Target, a carboxypeptidase regulatory-like domain-containing protein from an Acidobacteriota bacterium (possibly one domain of it): MCTLVAVDALVVTVTDAATGQRLCDAKVLAVEGAFSAELRASGAALECVYSGPTERAGLYEVRASRAGYEPGAIGGIRVTADECHVIPVRVTVPLGKSGS

Starting design, an 84-residue minibinder: DKNKEEYKVEFIEELNNEYKDRAIITLRKENGKYYRQVVRYRRRKDGKGDWEEIEKYTEPLSKSEFEKQKKLLKKRAKEFIKLI

The site spans three target loop regions (Cys2 to Asp8, Pro53 to Arg56, Glu83 to His85) and strand residues including Phe35 and Arg40. The binder meets it with four strands and a helix. Both chains have an Arg40 and a Glu55, so target residues are always marked as such.

All structures and outcomes here are a model's predictions, plausible but untested by experiment. Each mutant is built on and compared with the template, the best design so far.

## Mutant 1

Q: How does Phe11→Leu + Glu55→Arg + Lys75→Phe fare?

A: It underperforms in silico, with no reliable placement on the target. In the template, Phe11 rests on target Leu4, Val5 and Ala6, Glu55 hydrogen-bonds to target Thr54, and Lys75 pairs with target Glu83. Disturbing any of these could be responsible.

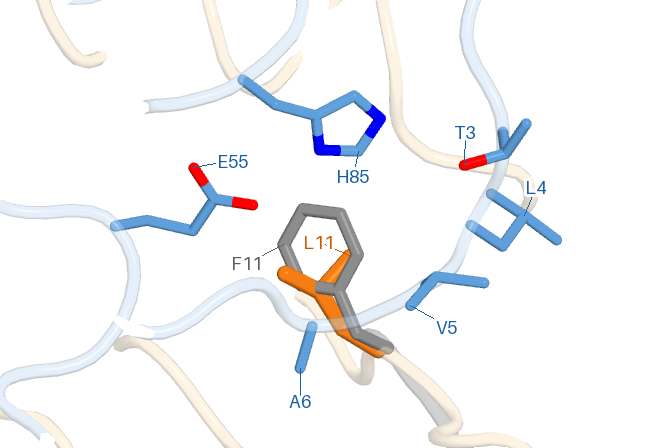
Phe11→Leu near target Leu4, Val5 and Ala6, with the old side chain gray, the new orange and target residues blue. Here and below, any dashes link polar atoms that lie close in one sampled model; the text counts only contacts that most of the models share.

## Mutant 2

Q: What follows from Asn16→Tyr + Arg40→Met?

A: The pair underperforms in silico. Loop residue Tyr16 gains packing on target Gly43, but on strand 3, Met40 trades a salt bridge to target Asp8 and a hydrogen bond to target Thr54 for packing alone. Those polar links may be worth more.

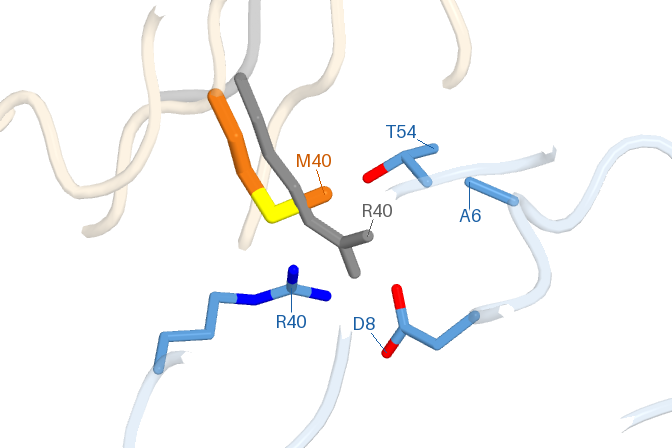
Arg40→Met beside target Asp8, Arg40 and Thr54.

## Mutant 3

Q: What does Ile12→Arg + Tyr57→Trp do?

A: It outperforms the template in silico and replaces it. Position 12 still only grazes target Leu4. On strand 4, Trp57 keeps tyrosine's partners, target Phe35, Pro53 and Arg56. Its larger ring may cover them better, though neither substitution is tested alone.

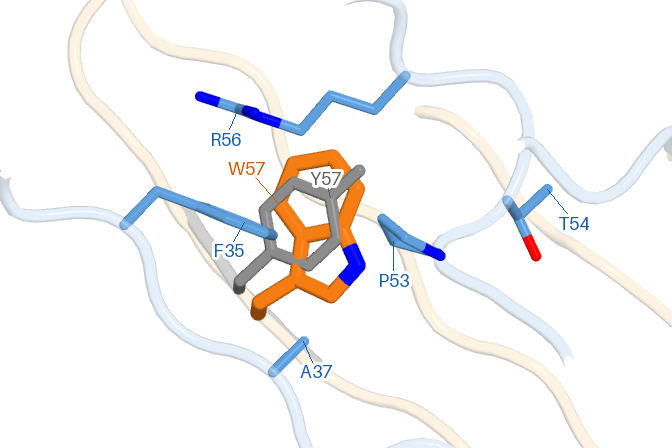
Tyr57→Trp among target Phe35, Pro53 and Arg56.

## Mutant 4

Q: How does Glu55→Ile + Glu59→Tyr + Lys75→Phe compare?

A: It underperforms badly in silico, and its docking is uncertain. The new side chains cannot reproduce Glu55's hydrogen bonding to target Thr54 or the salt bridges from Glu59 and Lys75 to target Arg56 and Glu83, a likely combined cost.

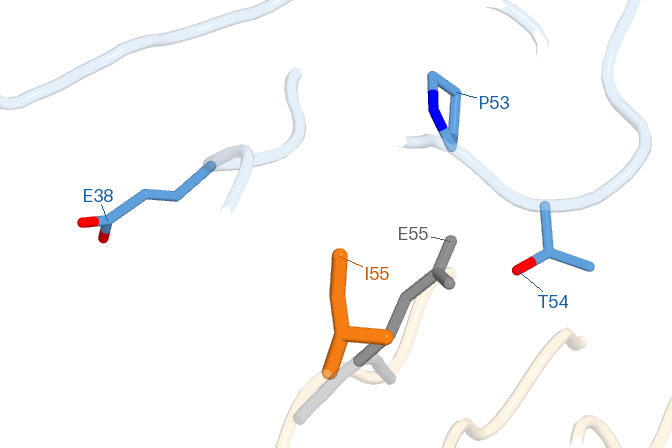
Glu55→Ile, laid onto the template's pose, near target Pro53 and Thr54.

## Mutant 5

Q: What is the effect of Val38→Ile?

A: The mutant roughly matches the template in silico and is not kept. Both branched side chains reach from strand 3 to target Thr54. A backbone hydrogen bond also appears between Arg12 and target Leu4, without evident benefit.

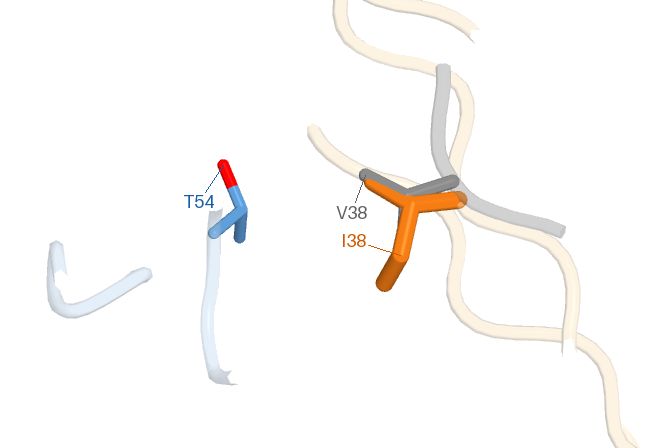
Val38→Ile beside target Thr54.

## Mutant 6

Q: What happens with Glu59→Val?

A: In silico, it underperforms. Valine loses strand 4's salt bridge to target Arg56 and packing on target Phe35. The binder shifts, and the helix's salt bridges to target Glu83 and Glu55 break too, suggesting that Glu59 helps position the whole binder.

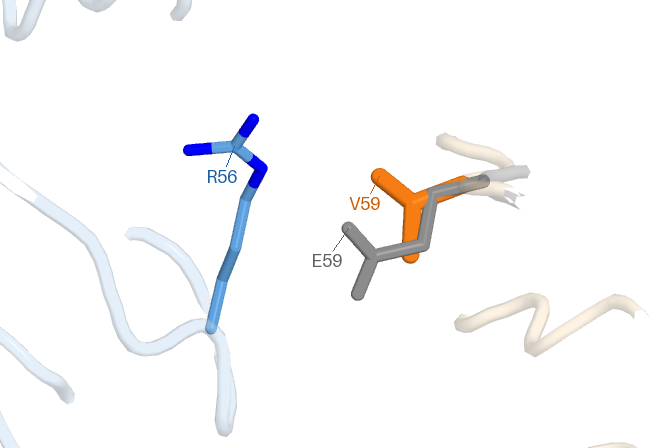
Glu59→Val near target Arg56, with the old binder laid onto the new pose.

## Mutant 7

Q: How does Phe11→Leu + Asn17→Asp + Lys29→Arg fare?

A: It outperforms in silico and becomes the template. On strand 1, Leu11 keeps target Leu4 and Ala6 and adds target Glu55, while Arg12's backbone bonds to that of target Leu4. The smaller leucine may let the chains settle together. Positions 17 and 29 make no lasting contact but could contribute indirectly.

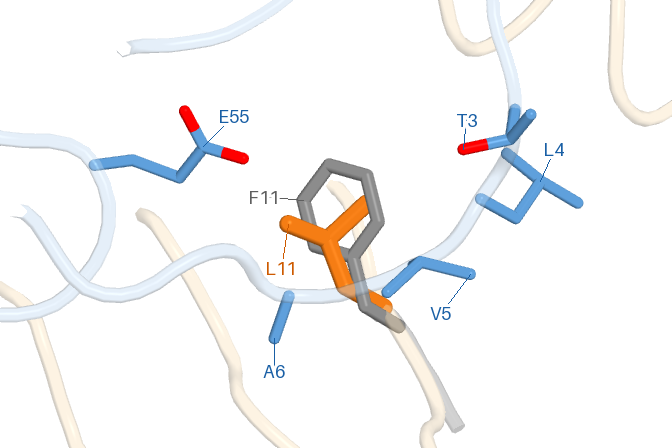
Phe11→Leu beside target Leu4, Ala6 and Glu55.

## Mutant 8

Q: What comes of Ala23→Glu + Arg36→Asn?

A: This mutant underperforms by a wide margin in silico. Glu23, on strand 2, presses against target Ala6, possibly burying an unpaired charge. Asn36, on strand 3, loses touch with the target, and removing arginine's like-charge approach to target Arg56 does not rescue the pair.

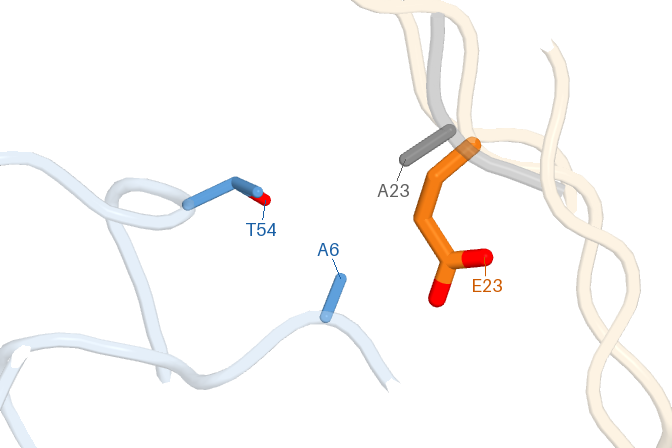
Ala23→Glu near target Ala6 and Thr54.

## Mutant 9

Q: Where does Ala23→Ile + Val38→Glu + Arg76→Tyr stand?

A: It greatly underperforms in silico. Ile23 and Glu38 both meet target Thr54, the latter by a hydrogen bond, perhaps crowding it. On the helix, Tyr76 exchanges a salt bridge with target Glu55 for packing on target Cys2, Thr3, Leu4 and His85. These effects cannot be separated.

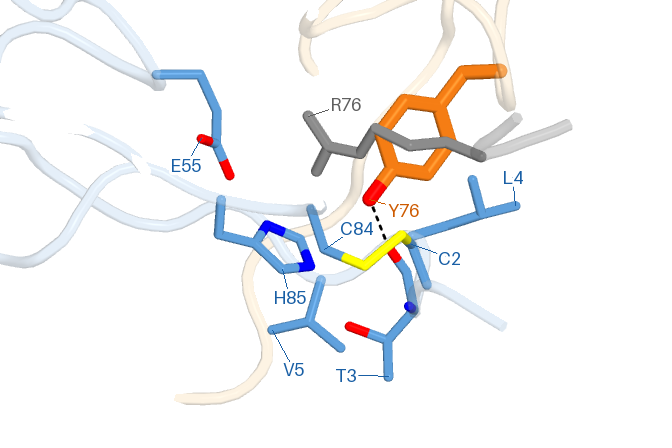
Arg76→Tyr among target Cys2, Leu4, Glu55 and His85.

## Mutant 10

Q: What does Glu52→Asn + Glu55→Gln do?

A: It underperforms sharply in silico. Position 52 has no stable contact either way, while Gln55, on strand 4, loses the hydrogen bonds to target Thr54's side chain and backbone. Glutamine is about glutamate's size, so the carboxylate itself probably matters.

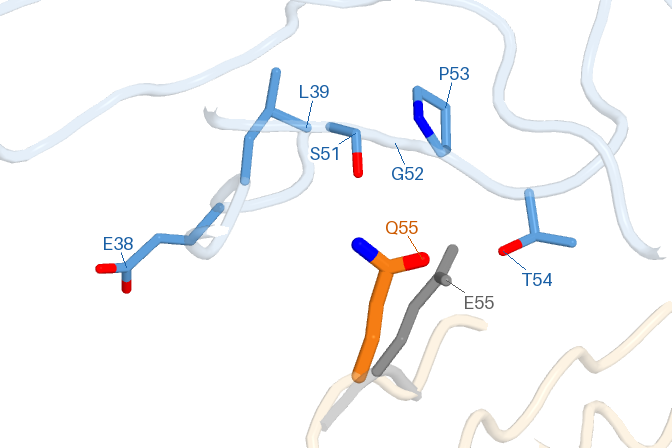
Glu55→Gln near target Glu38, Pro53 and Thr54.

## Mutant 11

Q: How does Glu79→Asp compare?

A: It performs about equally in silico, and the template stays. This loop position goes from no lasting contact to brushing target Cys2 and Leu4, so the acid's length seems unimportant.

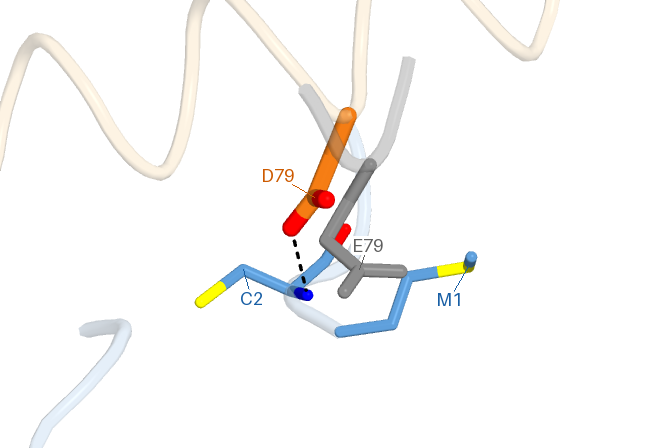
Glu79→Asp near target Met1 and Cys2.

## Mutant 12

Q: What follows from Lys75→His?

A: The result is a near tie in silico, and lysine stays. Histidine only skims target Cys2 and Glu83, where lysine offers packing and a salt bridge, so these helix contacts appear dispensable.

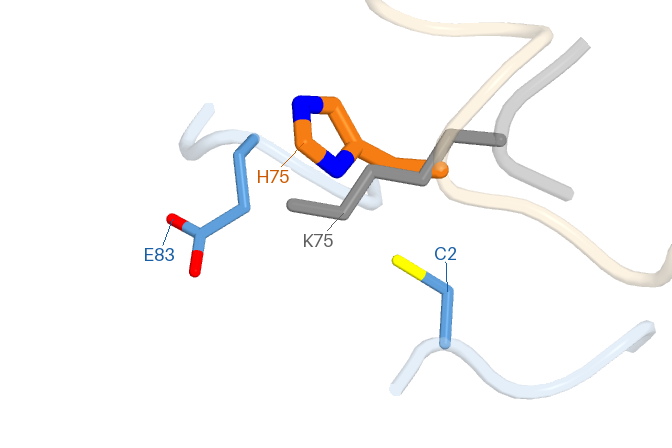
Lys75→His beside target Cys2 and Glu83.

## Mutant 13

Q: What happens with Glu55→Tyr + Arg76→Asn + Glu79→Arg?

A: The mutant underperforms heavily in silico, and no dependable complex emerges. It removes both the carboxylate that bonds to target Thr54 and the positive charge that pairs with target Glu55, plausibly loosening sheet and helix together.

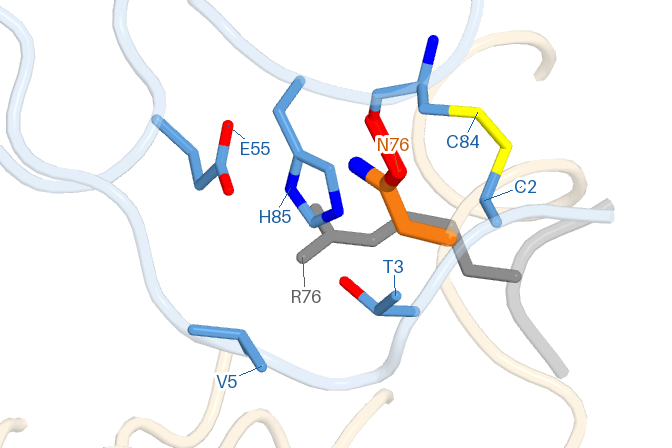
Arg76→Asn near target Glu55, Cys84 and His85.

## Mutant 14

Q: How does Arg12→Met + Arg36→Leu + Arg40→Tyr fare?

A: In silico, it underperforms severely. Met12 retains backbone bonding to the target, and Leu36 has no stable partner. Tyr40, like methionine earlier, lies against target Arg40 and Thr54 but forfeits the salt bridge to target Asp8, one plausible cause.

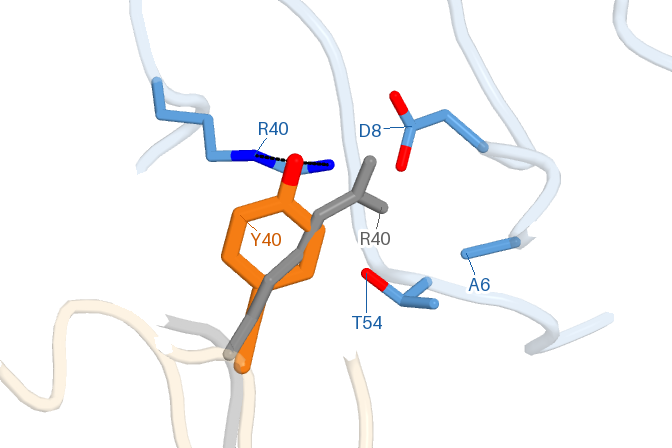
Arg40→Tyr beside target Asp8, Arg40 and Thr54.

## Mutant 15

Q: What is the effect of Arg76→Trp?

A: It outperforms in silico and is carried forward. The salt bridge to target Glu55 goes, but tryptophan packs against target Leu4, Glu55 and His85 and hydrogen-bonds to the backbone of target Cys84. A broad ring with a hydrogen-bond donor apparently suits this spot better than a charge.

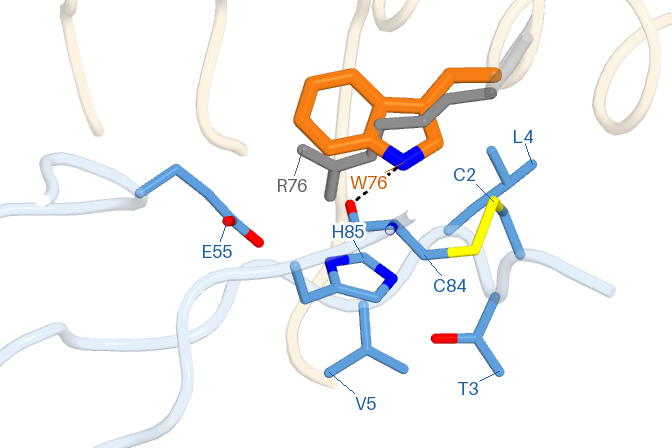
Arg76→Trp among target Leu4, Glu55, Cys84 and His85.

## Mutant 16

Q: What comes of Glu13→Gly + Ile54→Val + Phe80→Tyr?

A: The trio outperforms in silico, giving a new template. Val54, on strand 4, sits against target Arg40, which isoleucine only grazes. In the loops, Tyr80 loses contact with target Leu4, while flexible Gly13 may allow Arg12's new packing on target Val5. No single substitution can be credited.

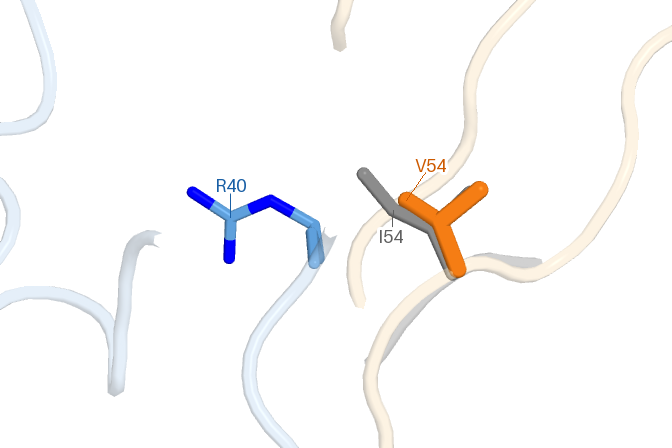
Ile54→Val beside target Arg40.

## Mutant 17

Q: What does Arg42→Trp do?

A: It underperforms in silico. Tryptophan, on strand 3, removes a like-charge approach to target Arg40 and adds packing on target Arg40, Ser42 and Gly43. Both look helpful, so the contacts do not explain the result.

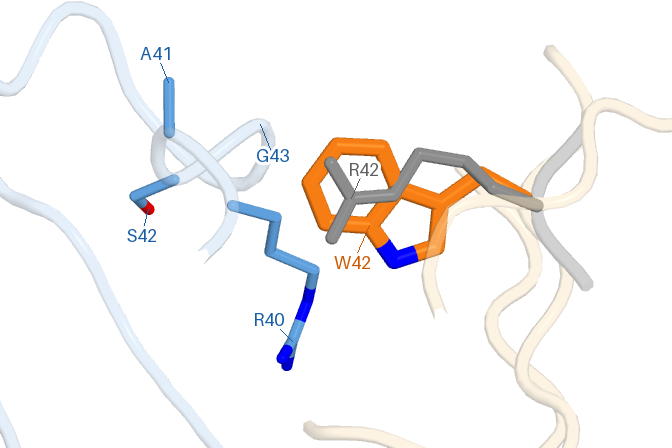
Arg42→Trp near target Arg40, Ser42 and Gly43.

## Mutant 18

Q: Where does Val54→Gln + Glu55→Leu + Glu59→Asp stand?

A: This combination underperforms in silico. Asp59 preserves the salt bridge to target Arg56, so the other two are likelier causes. Gln54 hardly reaches target Arg40, and Leu55 touches that residue but gives up a salt bridge to it and the hydrogen bonds to target Thr54.

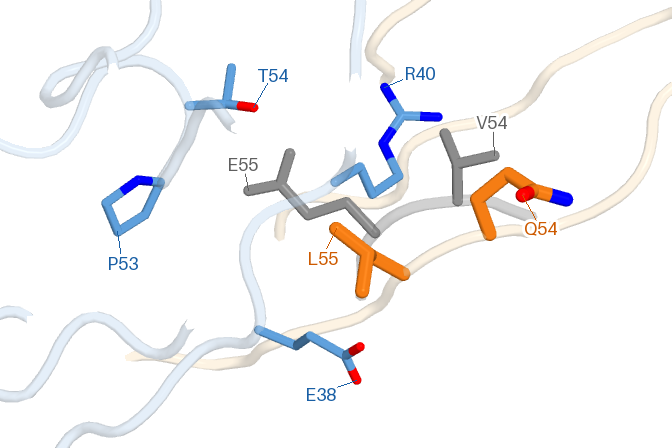
Val54→Gln + Glu55→Leu near target Arg40, Pro53 and Thr54.

## Mutant 19

Q: How does Arg42→Val compare?

A: It underperforms the template in silico. Valine makes no sustained contact, and binder Arg12 and Arg40 lose their packing on target Val5 and Arg40, respectively. Since tryptophan also falls short, Arg42 may support the interface indirectly.

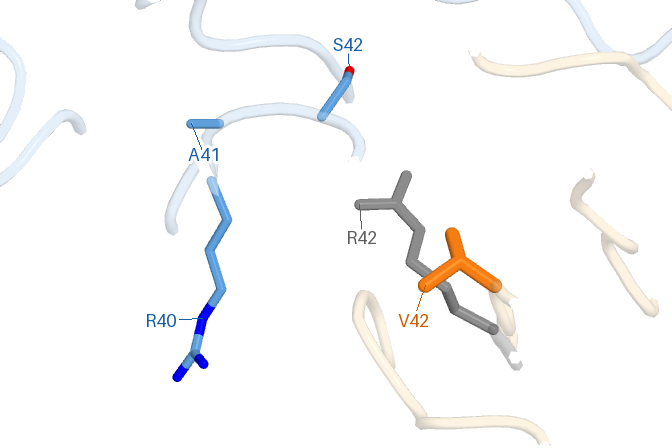
Arg42→Val near target Arg40, Ala41 and Ser42.

## The final design

The best design is mutant 16, which also carries the substitutions of mutants 3, 7 and 15 and far outperforms the starting design in silico. Its interface is predicted with confidence.

Final sequence: DKNKEEYKVELRGELNDEYKDRAIITLRRENGKYYRQVVRYRRRKDGKGDWEEVEKWTEPLSKSEFEKQKKLLKKWAKEYIKLI

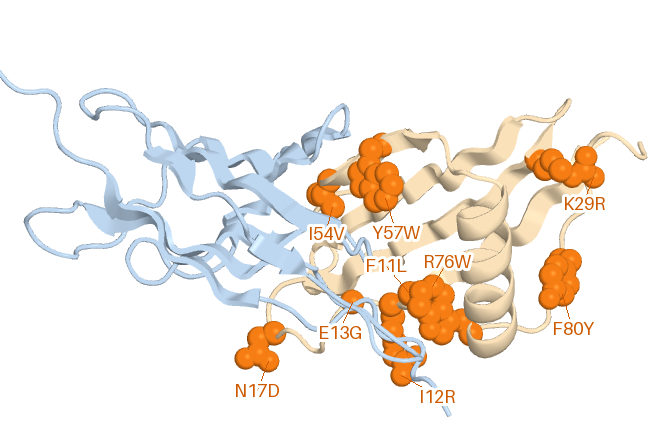
The final complex, with the target pale blue, the binder pale orange and side chains that differ from the start as orange spheres.

## What this target wants

The predictions favor a polar core on the binder's sheet: Glu55 bonding to target Thr54, Arg40 pairing with target Asp8, and an acid at 59 facing target Arg56. Of these, only position 59 is tested alone.

Around that core they favor packing, most clearly from Trp76 against target Leu4, Glu55 and His85. Combined substitutions also support a large aromatic at 57, modest aliphatic side chains at 11 and 54, and backbone pairing between residue 12 and the target's N-terminal loop.

Positions 38, 75 and 79 tolerate the mild single changes tried. The predictions argue against trading the core's charges for neutral side chains, replacing Arg42 and, less certainly, enlarging Ala23 or replacing Arg36.